# Side-chain edits in a nanobody against a nucleotidyltransferase domain

The target, from a nucleotidyltransferase domain-containing protein: MKKAQKIKKIPYLNYYEDRFINELIEKIKNLYPNIKKIILYGSKARGDFLEDSDIDLLFVVEKAIDKKTKFLIYDLISELEIKYTVLVSVVFACEEDFKTKKINFLSNIKKEGILLWLRE

The starting binder, a nanobody (VHH): EVQLLESGGGEVQPGGSLRLSCAASGFTFVVRYSSWYRQAPGKQREWVSVISRRGNTNYAESVKGRFTISRDNAKNTLYLQMSSLRAEDTAVYYCAKRAVSDDRTYRTYWGQGTLVTVKP

Folding the sequences together gives this model.
Amino acid sequence: MKKAQKIKKIPYLNYYEDRFINELIEKIKNLYPNIKKIILYGSKARGDFLEDSDIDLLFVVEKAIDKKTKFLIYDLISELEIKYTVLVSVVFACEEDFKTKKINFLSNIKKEGILLWLRE
Amino acid sequence: EVQLLESGGGEVQPGGSLRLSCAASGFTFVVRYSSWYRQAPGKQREWVSVISRRGNTNYAESVKGRFTISRDNAKNTLYLQMSSLRAEDTAVYYCAKRAVSDDRTYRTYWGQGTLVTVKP
């Protein structure tokens, strides 16, 4: 599965948002093997976004992610936000929680979410 | 409780200068970067400037060379020095900070805004 082909299928992201997503995926893919999926949700996935809306991302992880690793990921994200002048909201969920659909938030993402990248 | 309090707005003649301040309190977690935004009447809020956790800065093209972002970490205060002001700079200016909240949500905290009016 090519990363560029996934990005080309996301009609509500502008040029800088697309570049942000591409670089984020490359760095996450190489640095954080515990992250298995990245899913776009929220207004940018639905098409009802405002001009200053965040890019809403769900990071699906295999094992629970510790605070130190989250800190490093937030540092990476913040540097990319500055580079591309975009705003991102990030949420983490374990694969088990995502599969069970017990949480309304995750259930909504399964309905409206756009898979940006899948490991493998 | 997180608070961001802007000050220093007011009326100024074209070519004049103002220094905006944003006093921050209640952040018990790491702020990744701090920004200034502005919103002119009838327009969308737009990004003006950013300073990263490490002190790297960037500016919107429309304000480069005229505005300077800085901070005093000991006083927990963000600054925007504005010079060579133009009528197009008239807007409500907002302090913003990107941080991870206690519930592990990466989000923007906004101030109330301070009005800058550049008289014709």
């Amino acid at each position: 599965m090519k990363k560029a082909q996934k990005i080309k299928k996301i009609p509500y992201l502008n040029y800088y948002e697309d570049r942000f997503i591409n670089e984020l995926i490359e760095k996450i893919k190489n640095l954080y093997p515990n992250i298995k999926k990245i899913i776009l949700y929220g207004s940018k996935a639905r098409g009802d976004f405002l001009e200053d809306s965040d890019i809403d991302l769900l990071f699906v992880v295999e094992k629970a992610i510790d605070k130190k690793t989250k800190f490093l990921i937030y540092d990476l994200i913040s540097e990319l936000e500055i580079k591309y002048t975009v705003l991102v909201s990030v949420v983490f969920a374990c694969e088990e929680d995502f599969k069970t659909k017990k949480i309304n938030f995750l259930s909504n993402i399964k309905k409206e979410g756009i898979l940006l990248w899948l490991r493998e | 409780e997180v608070q961001l309090l802007e000050s220093g707005g007011g009326e100024v003649q074209p070519g004049g200068s103002l220094r905006l301040s944003c006093a921050a309190s209640g952040f018990t977690f790491v702020v990744r970067y701090s920004s200034w935004y502005r919103q002119a009447p009838g327009k969308q809020r737009e990004w003006v400037s950013v300073i990263s956790r490490r002190g790297n800065t960037n500016y919107a093209e429309s304000v480069k060379g005229r505005f300077t972002i800085s901070r005093d970490n000991a006083k927990n205060t963000l600054y925007l020095q504005m010079s060579s002001l133009r009528a197009e700079d008239t807007a409500v200016y907002y302090c913003a900070k990107r941080a991870v909240s206690d519930d592990r949500t990466y989000r923007t905290y906004w101030g109330q805004g301070t009005l800058v009016t550049v008289k014709p």

The site has a helical part, where target Phe71, Tyr74, Ile77 and Ile82 lie among polar and charged residues such as Lys67, Lys70, Asp75, Ser78 and Glu81. Beside it are a strand running from Leu87 to Val91 and loops carrying Glu51, Asp52, Asp54 and Thr85. The nanobody meets this surface with its three variable loops, CDR1 to CDR3, and part of its framework.

Every structure and outcome here reflects a computed view of the interface, and none is a laboratory measurement. Residues are numbered sequentially along each chain, without an antibody numbering scheme. All edits are in the binder, and each step starts from the best design so far.

Step 1. Against the target, the Asn58→Lys variant is predicted to perform better than the starting design. In CDR2, Asn58 only grazes target Ile82. The lysine rests against Ile82 and forms hydrogen bonds to target Thr85 and to the backbone of Ile82 and Lys83. Its greater length probably brings a hydrogen-bond donor within reach of the end of the helix. The edit is carried forward.

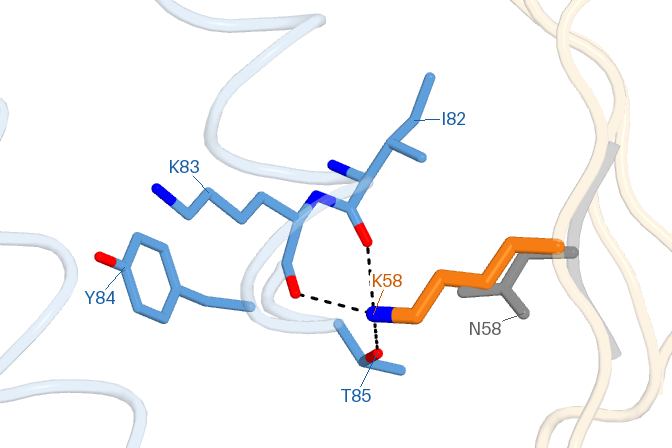
Asn58→Lys, with the old side chain in gray, the new one in orange, and target Ile82, Lys83, Tyr84 and Thr85 in blue. Throughout, dashed lines are the polar contacts of just the one model drawn; the discussion ignores those that don't recur across predictions.

Step 2. Arg54→Ser, compared with the best design so far, gives stronger predicted binding. Neither side chain at this CDR2 position keeps a consistent contact with the target, so the contacts do not explain the gain. Ser54 is kept.

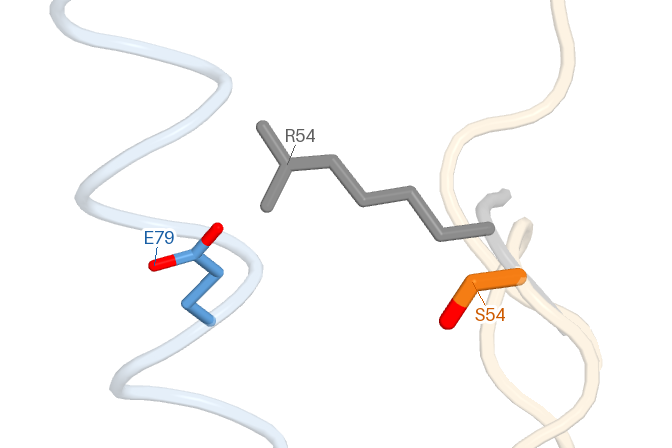
Arg54→Ser, shown with target Glu79.

Step 3. In the Arg104→Tyr variant, the binder's modelled hold on the target is stronger. The CDR3 arginine lies against target Lys67, putting two positive charges close together. Tyrosine keeps that contact and a backbone hydrogen bond to target Tyr74, and it also reaches Phe71. Elsewhere, binder Phe29 now meets target Phe71, and binder Tyr106 meets Ser78. Relief of charge repulsion and added nonpolar packing are the likely reasons, and Tyr104 is carried forward.

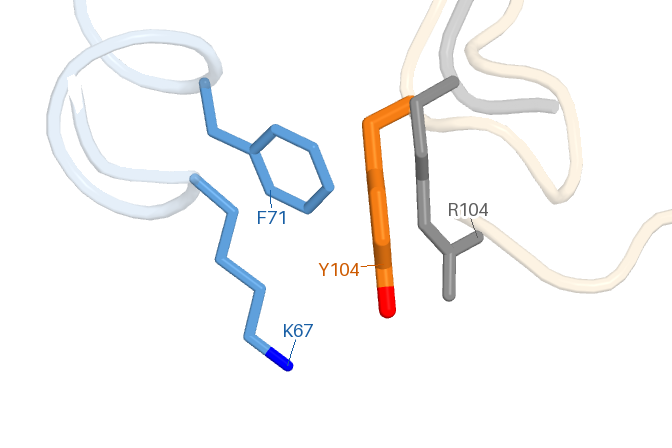
Arg104→Tyr, with target Lys67 and Phe71.

Step 4. The Tyr106→Val variant is predicted to perform far worse than the best design so far. This CDR3 tyrosine sits against target Tyr74, Ile77, Ser78 and Glu81 and forms a hydrogen bond to Glu81. With valine, the binder cannot be placed reliably on the target, so no new contacts can be described. A short, branched side chain presumably cannot span the same surface, and it has no hydroxyl to offer. Tyr106 stays.

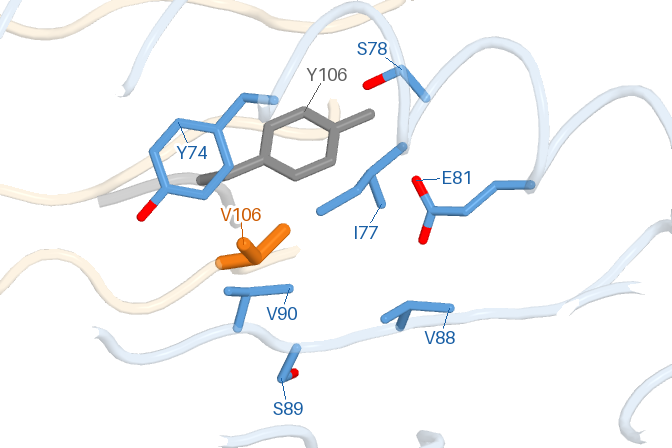
Tyr106→Val, with target residues including Tyr74, Ile77, Ser78 and Glu81.

Step 5. Set against the best design so far, Tyr104→Pro gives much weaker predicted binding. The backbone hydrogen bond to target Tyr74 survives, but the packing against Lys67 and Phe71 disappears, as do the contacts that binder Phe29 and Tyr106 gained in step 3. A new salt bridge from binder Arg98 to target Asp54 does not make up the difference. Lost packing is a likely cause, and proline may also restrict the shape of the loop. The edit is dropped.

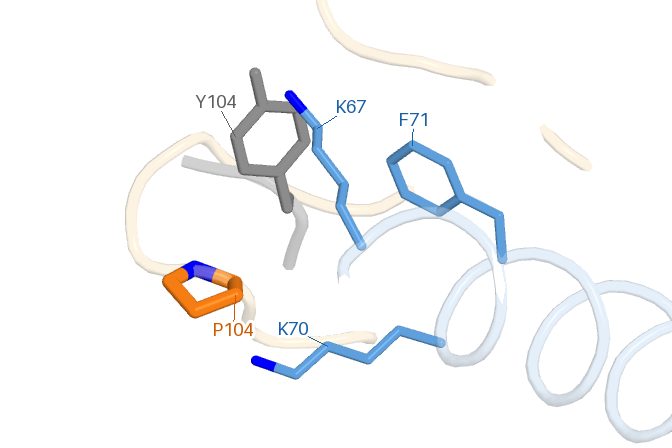
Tyr104→Pro, with target Lys67, Lys70 and Phe71.

Step 6. With Phe29→Met, Arg98→Ala and Tyr104→Leu together, the binder's computed hold on the target is stronger. In CDR1, Met29 gives up the contact with target Phe71. In CDR3, Ala98 only brushes target Glu81, whereas the arginine formed a salt bridge with it, leaned on Leu87 and hydrogen-bonded to the backbone of Val88. Leu104 lies against target Lys67 and Lys70 in place of Lys67 and Phe71, and keeps the backbone hydrogen bond to Tyr74.

Other residues adjust: binder Val30 and Arg32 take up target Phe71, framework Tyr37 takes up target Leu87, and binder Arg32 and Tyr106 leave target Ser78. Leucine may suit the hydrocarbon stems of the lysines, but the contacts do not clearly explain the gain, and no single edit can be credited. All three are carried forward.

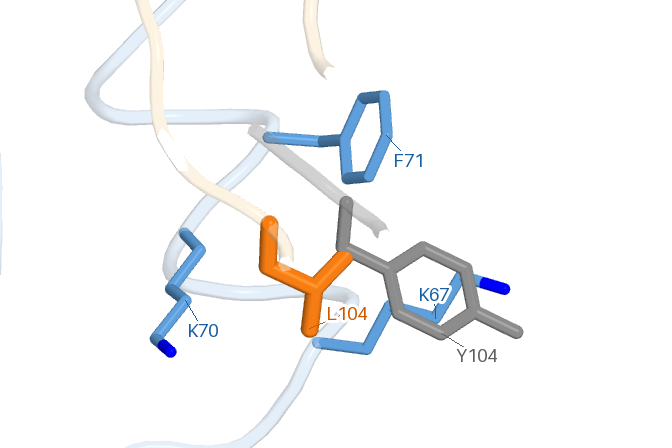
Tyr104→Leu, with target Lys67, Lys70 and Phe71.

Step 7. The variant carrying Val30→Ile, Arg32→Phe and Thr105→Val is predicted to perform better than the best design so far. In CDR1, Arg32 touches target Phe71 and forms a salt bridge with Asp75, while Phe32 spreads across Phe71, Tyr74, Asp75 and Ser78. Ile30 keeps its predecessor's contact with target Phe71, as Val105 in CDR3 does with Val91. Binder Leu104 gains target Phe71 and binder Tyr106 regains Ser78, though binder Thr108 leaves Leu87. A broad ring may suit this helical face better than a charge pair does, but the step does not separate the three edits. All are kept.

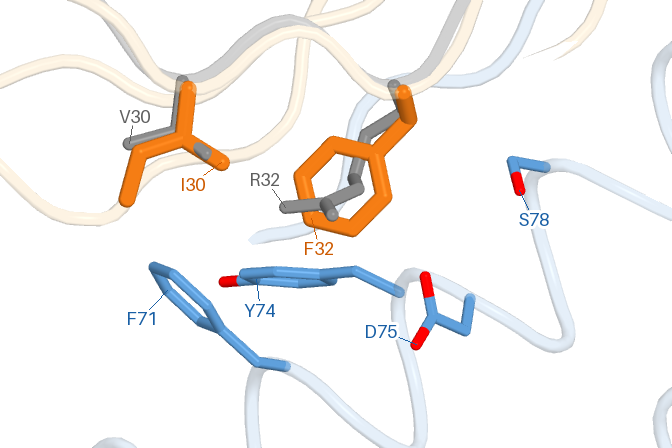
Arg32→Phe and Val30→Ile, with target Phe71, Tyr74, Asp75 and Ser78.

Step 8. Val100→Met is about equivalent to the best design so far in predicted binding. The CDR3 valine touches target Phe71 and Tyr74, and methionine touches Lys67 and Tyr74. Binder Arg53 picks up target Phe71 as binder Leu104 loses it, and binder Tyr106 adds target Val88. The contacts seem to be redistributed without net benefit, and Val100 stays.

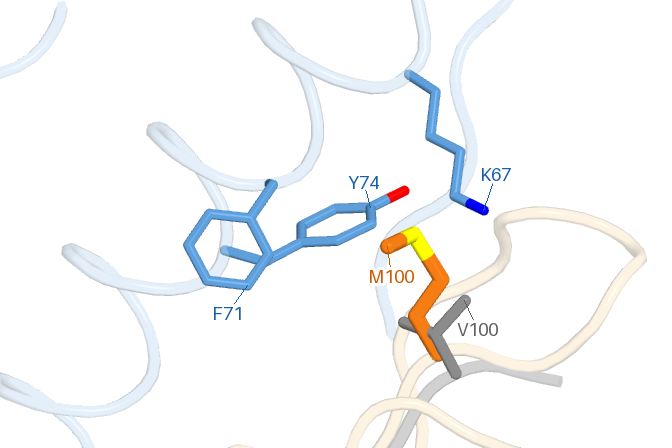
Val100→Met, with target Lys67, Phe71 and Tyr74.

Step 9. In the variant with Phe32→Ser, Tyr33→Val and Val50→Tyr, the modelled hold on the target is far weaker. Ser32 keeps none of the ring's contacts. Its CDR1 neighbor Tyr33 lies against target Ser78, Glu81 and Ile82 and hydrogen-bonds to Glu81, whereas Val33 reaches only Ser78. In CDR2, Tyr50 retains target Ile82 and adds packing and a hydrogen bond with Glu79.

The whole binder shifts. Framework Trp47 gains target Ile82, but framework Tyr37, Gln44 and Arg45 lose target Leu87, Glu51 and Asp52, respectively. The removal of two rings, the added bulk at position 50, or both may be responsible. None of the edits is kept.

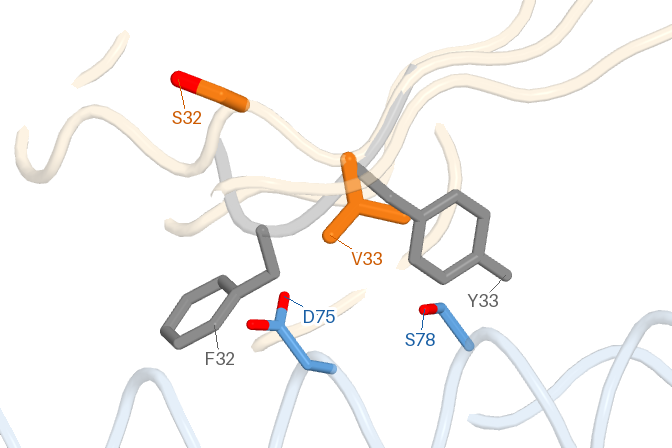
Tyr33→Val and Phe32→Ser, with target Asp75 and Ser78 and the old binder laid onto the new pose.

Step 10. The variant combining Phe32→Met, Tyr33→Leu and Thr108→Arg is predicted to perform worse than the best design so far. Met32 retains target Phe71, Tyr74 and Asp75 but misses Ser78. Leu33 keeps the tyrosine's packing partners without its hydrogen bond. In CDR3, Thr108 hardly reaches target Asp54 and Leu87, while Arg108 rests on Leu87 and forms salt bridges with Asp54 and Glu81.

Binder Lys58 gains a hydrogen bond to target Thr85, binder Tyr106 trades target Ser78 for Val88, and binder Tyr37 and Leu104 lose target Leu87 and Phe71. The new salt bridges may fail to repay the loss of two rigid rings, although the fault cannot be assigned to one edit. All three are dropped.

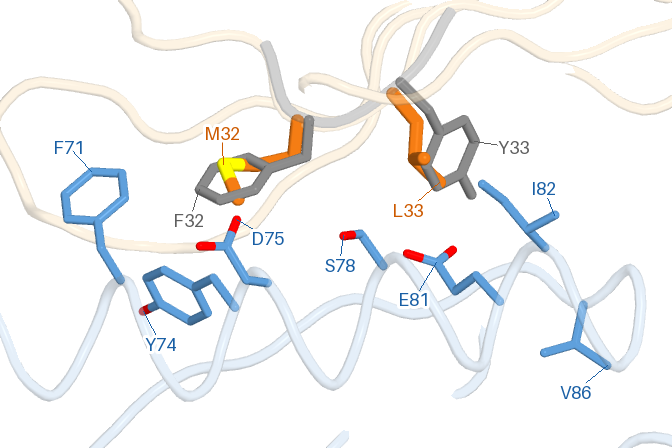
Tyr33→Leu and Phe32→Met, with target residues including Phe71, Tyr74, Ser78, Glu81 and Ile82.

Step 11. Relative to the best design so far, Tyr106→Ala gives far weaker predicted binding. Alanine still touches target Tyr74 and Val90 and keeps the backbone-to-backbone hydrogen bond with Val90. It loses Ile77, Ser78 and Glu81, including the hydrogen bond to Glu81. Nearby, binder Val100 and Leu104 both leave target Phe71, and Leu104 also leaves Lys67. This suggests that the tyrosine both fills the space between helix and strand and steadies the rest of CDR3. It is retained.

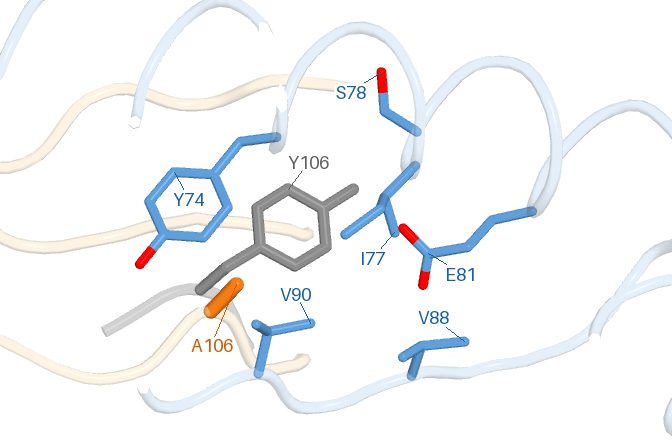
Tyr106→Ala, with target Tyr74, Ile77, Ser78, Glu81, Val88 and Val90.

Step 12. In the Phe32→Leu variant, the binder's computed hold is weaker. Leucine reaches target Tyr74 and Ser78 but not Phe71 or Asp75. Binder Leu104 also loses target Phe71, and binder Tyr106 loses Ser78. Because this edit stands alone, it suggests that nonpolar character is not enough here and that the breadth of the ring matters. Phe32 stays.

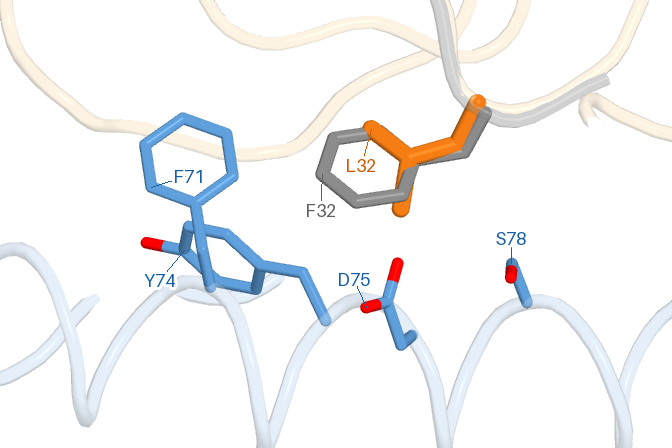
Phe32→Leu, with target Phe71, Tyr74, Asp75 and Ser78.

Step 13. The Ile30→Thr variant is predicted to perform on par with the best design so far. Both side chains rest against target Phe71, so a smaller, partly polar residue apparently serves this contact about as well. Ile30 remains.

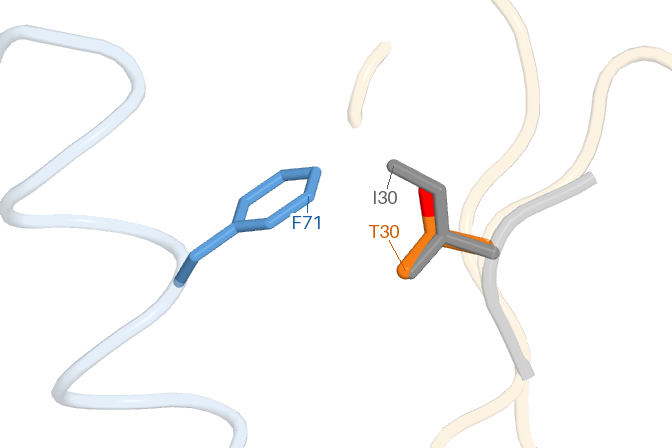
Ile30→Thr, with target Phe71.

Step 14. Phe32→Arg, Val105→Thr and Tyr106→Leu together give much weaker predicted binding than the best design so far. Arg32 replaces the ring's broad packing with a salt bridge to target Asp75, and Thr105 only skims target Tyr74, Val90 and Val91, where valine sat against Val91. Leu106 keeps target Tyr74, Ile77 and Val90, along with the backbone hydrogen bond, but loses Ser78 and both interactions with Glu81. The result agrees with the single edits at positions 32 and 106, though each edit's share is unknown. None is kept.

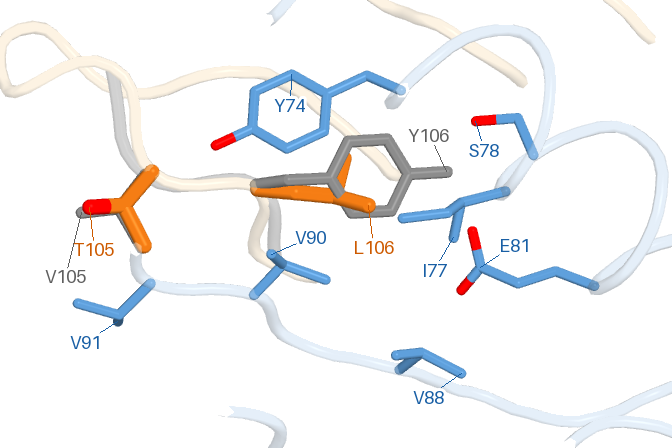
Tyr106→Leu and Val105→Thr, with target residues including Tyr74, Ile77, Glu81, Val90 and Val91.

Step 15. In the Ile30→Gln variant, the modelled hold on the target is essentially unchanged. Glutamine lies against target Phe71, as isoleucine and threonine do, which suggests that this contact asks little of side-chain shape or polarity. The design keeps Ile30.

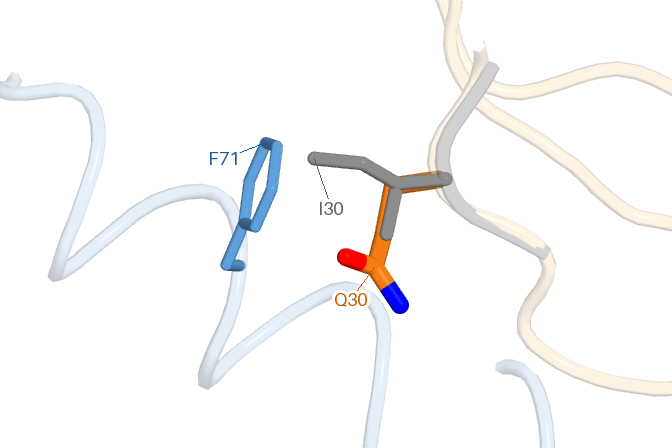
Ile30→Gln, with target Phe71.

Step 16. The Tyr33→Phe variant is predicted to perform about as well as the best design so far. Phenylalanine loses the hydrogen bond to target Glu81, keeps the packing against Ser78, Glu81 and Ile82, and adds Leu87. Binder Tyr106 loses target Ser78. The hydroxyl at position 33 therefore seems dispensable when the ring remains. With no clear gain, Tyr33 stays.

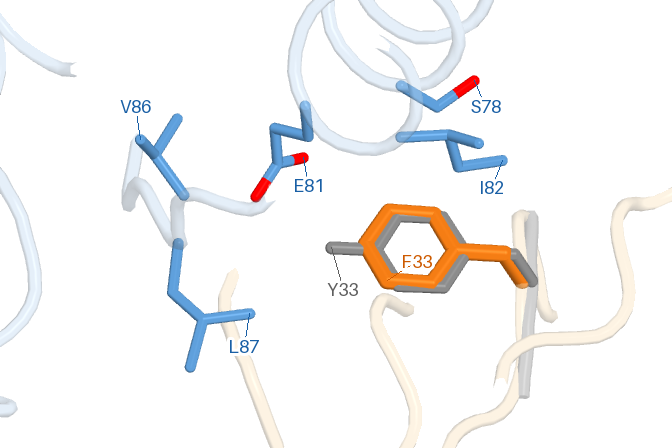
Tyr33→Phe, with target Ser78, Glu81, Ile82, Val86 and Leu87.

The best design overall is the one from step 7. It differs from the start by Phe29→Met, Val30→Ile, Arg32→Phe, Arg54→Ser, Asn58→Lys, Arg98→Ala, Arg104→Leu and Thr105→Val. It is predicted to bind far better than the start, and its interface is modelled with confidence.

Its sequence: EVQLLESGGGEVQPGGSLRLSCAASGFTMIVFYSSWYRQAPGKQREWVSVISRSGNTKYAESVKGRFTISRDNAKNTLYLQMSSLRAEDTAVYYCAKAAVSDDLVYRTYWGQGTLVTVKP

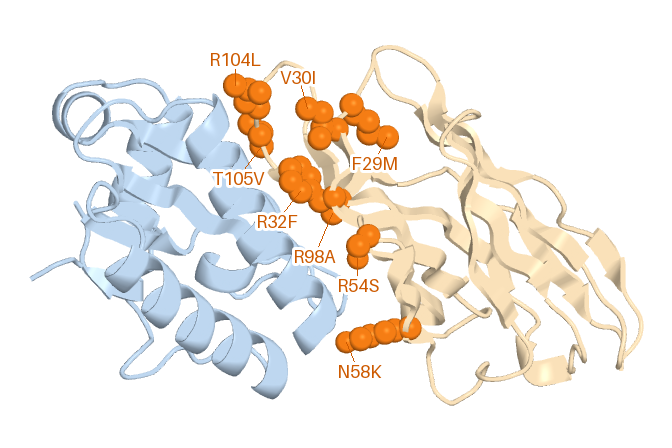
The whole final complex, with the target in pale blue, the binder in pale orange, and side chains that differ from the start as orange spheres.

Against this target, the predictions favor aromatic side chains laid along the helical face from Phe71 to Ile82. Binder Tyr106 has the strongest support: it spans helix and strand, hydrogen-bonds to target Glu81, and every variant lacking it fares far worse. Position 32 favors phenylalanine over leucine, and position 33 accepts tyrosine or phenylalanine. Position 104 favors a sizeable uncharged residue, such as tyrosine or leucine, beside target Lys67.

In CDR2, the predictions prefer Lys58 and Ser54, although neither has a steady contact in the final model. Binder position 30 tolerates isoleucine, threonine or glutamine, and position 100 valine or methionine. Framework Tyr37, Gln44, Arg45, Trp47 and Trp110 meet the target's loops and strand, but their preferences are untested. The changes to avoid are arginine or proline at position 104 and smaller, nonaromatic side chains at 32 or 106, and added salt bridges should not be counted on to replace aromatic packing.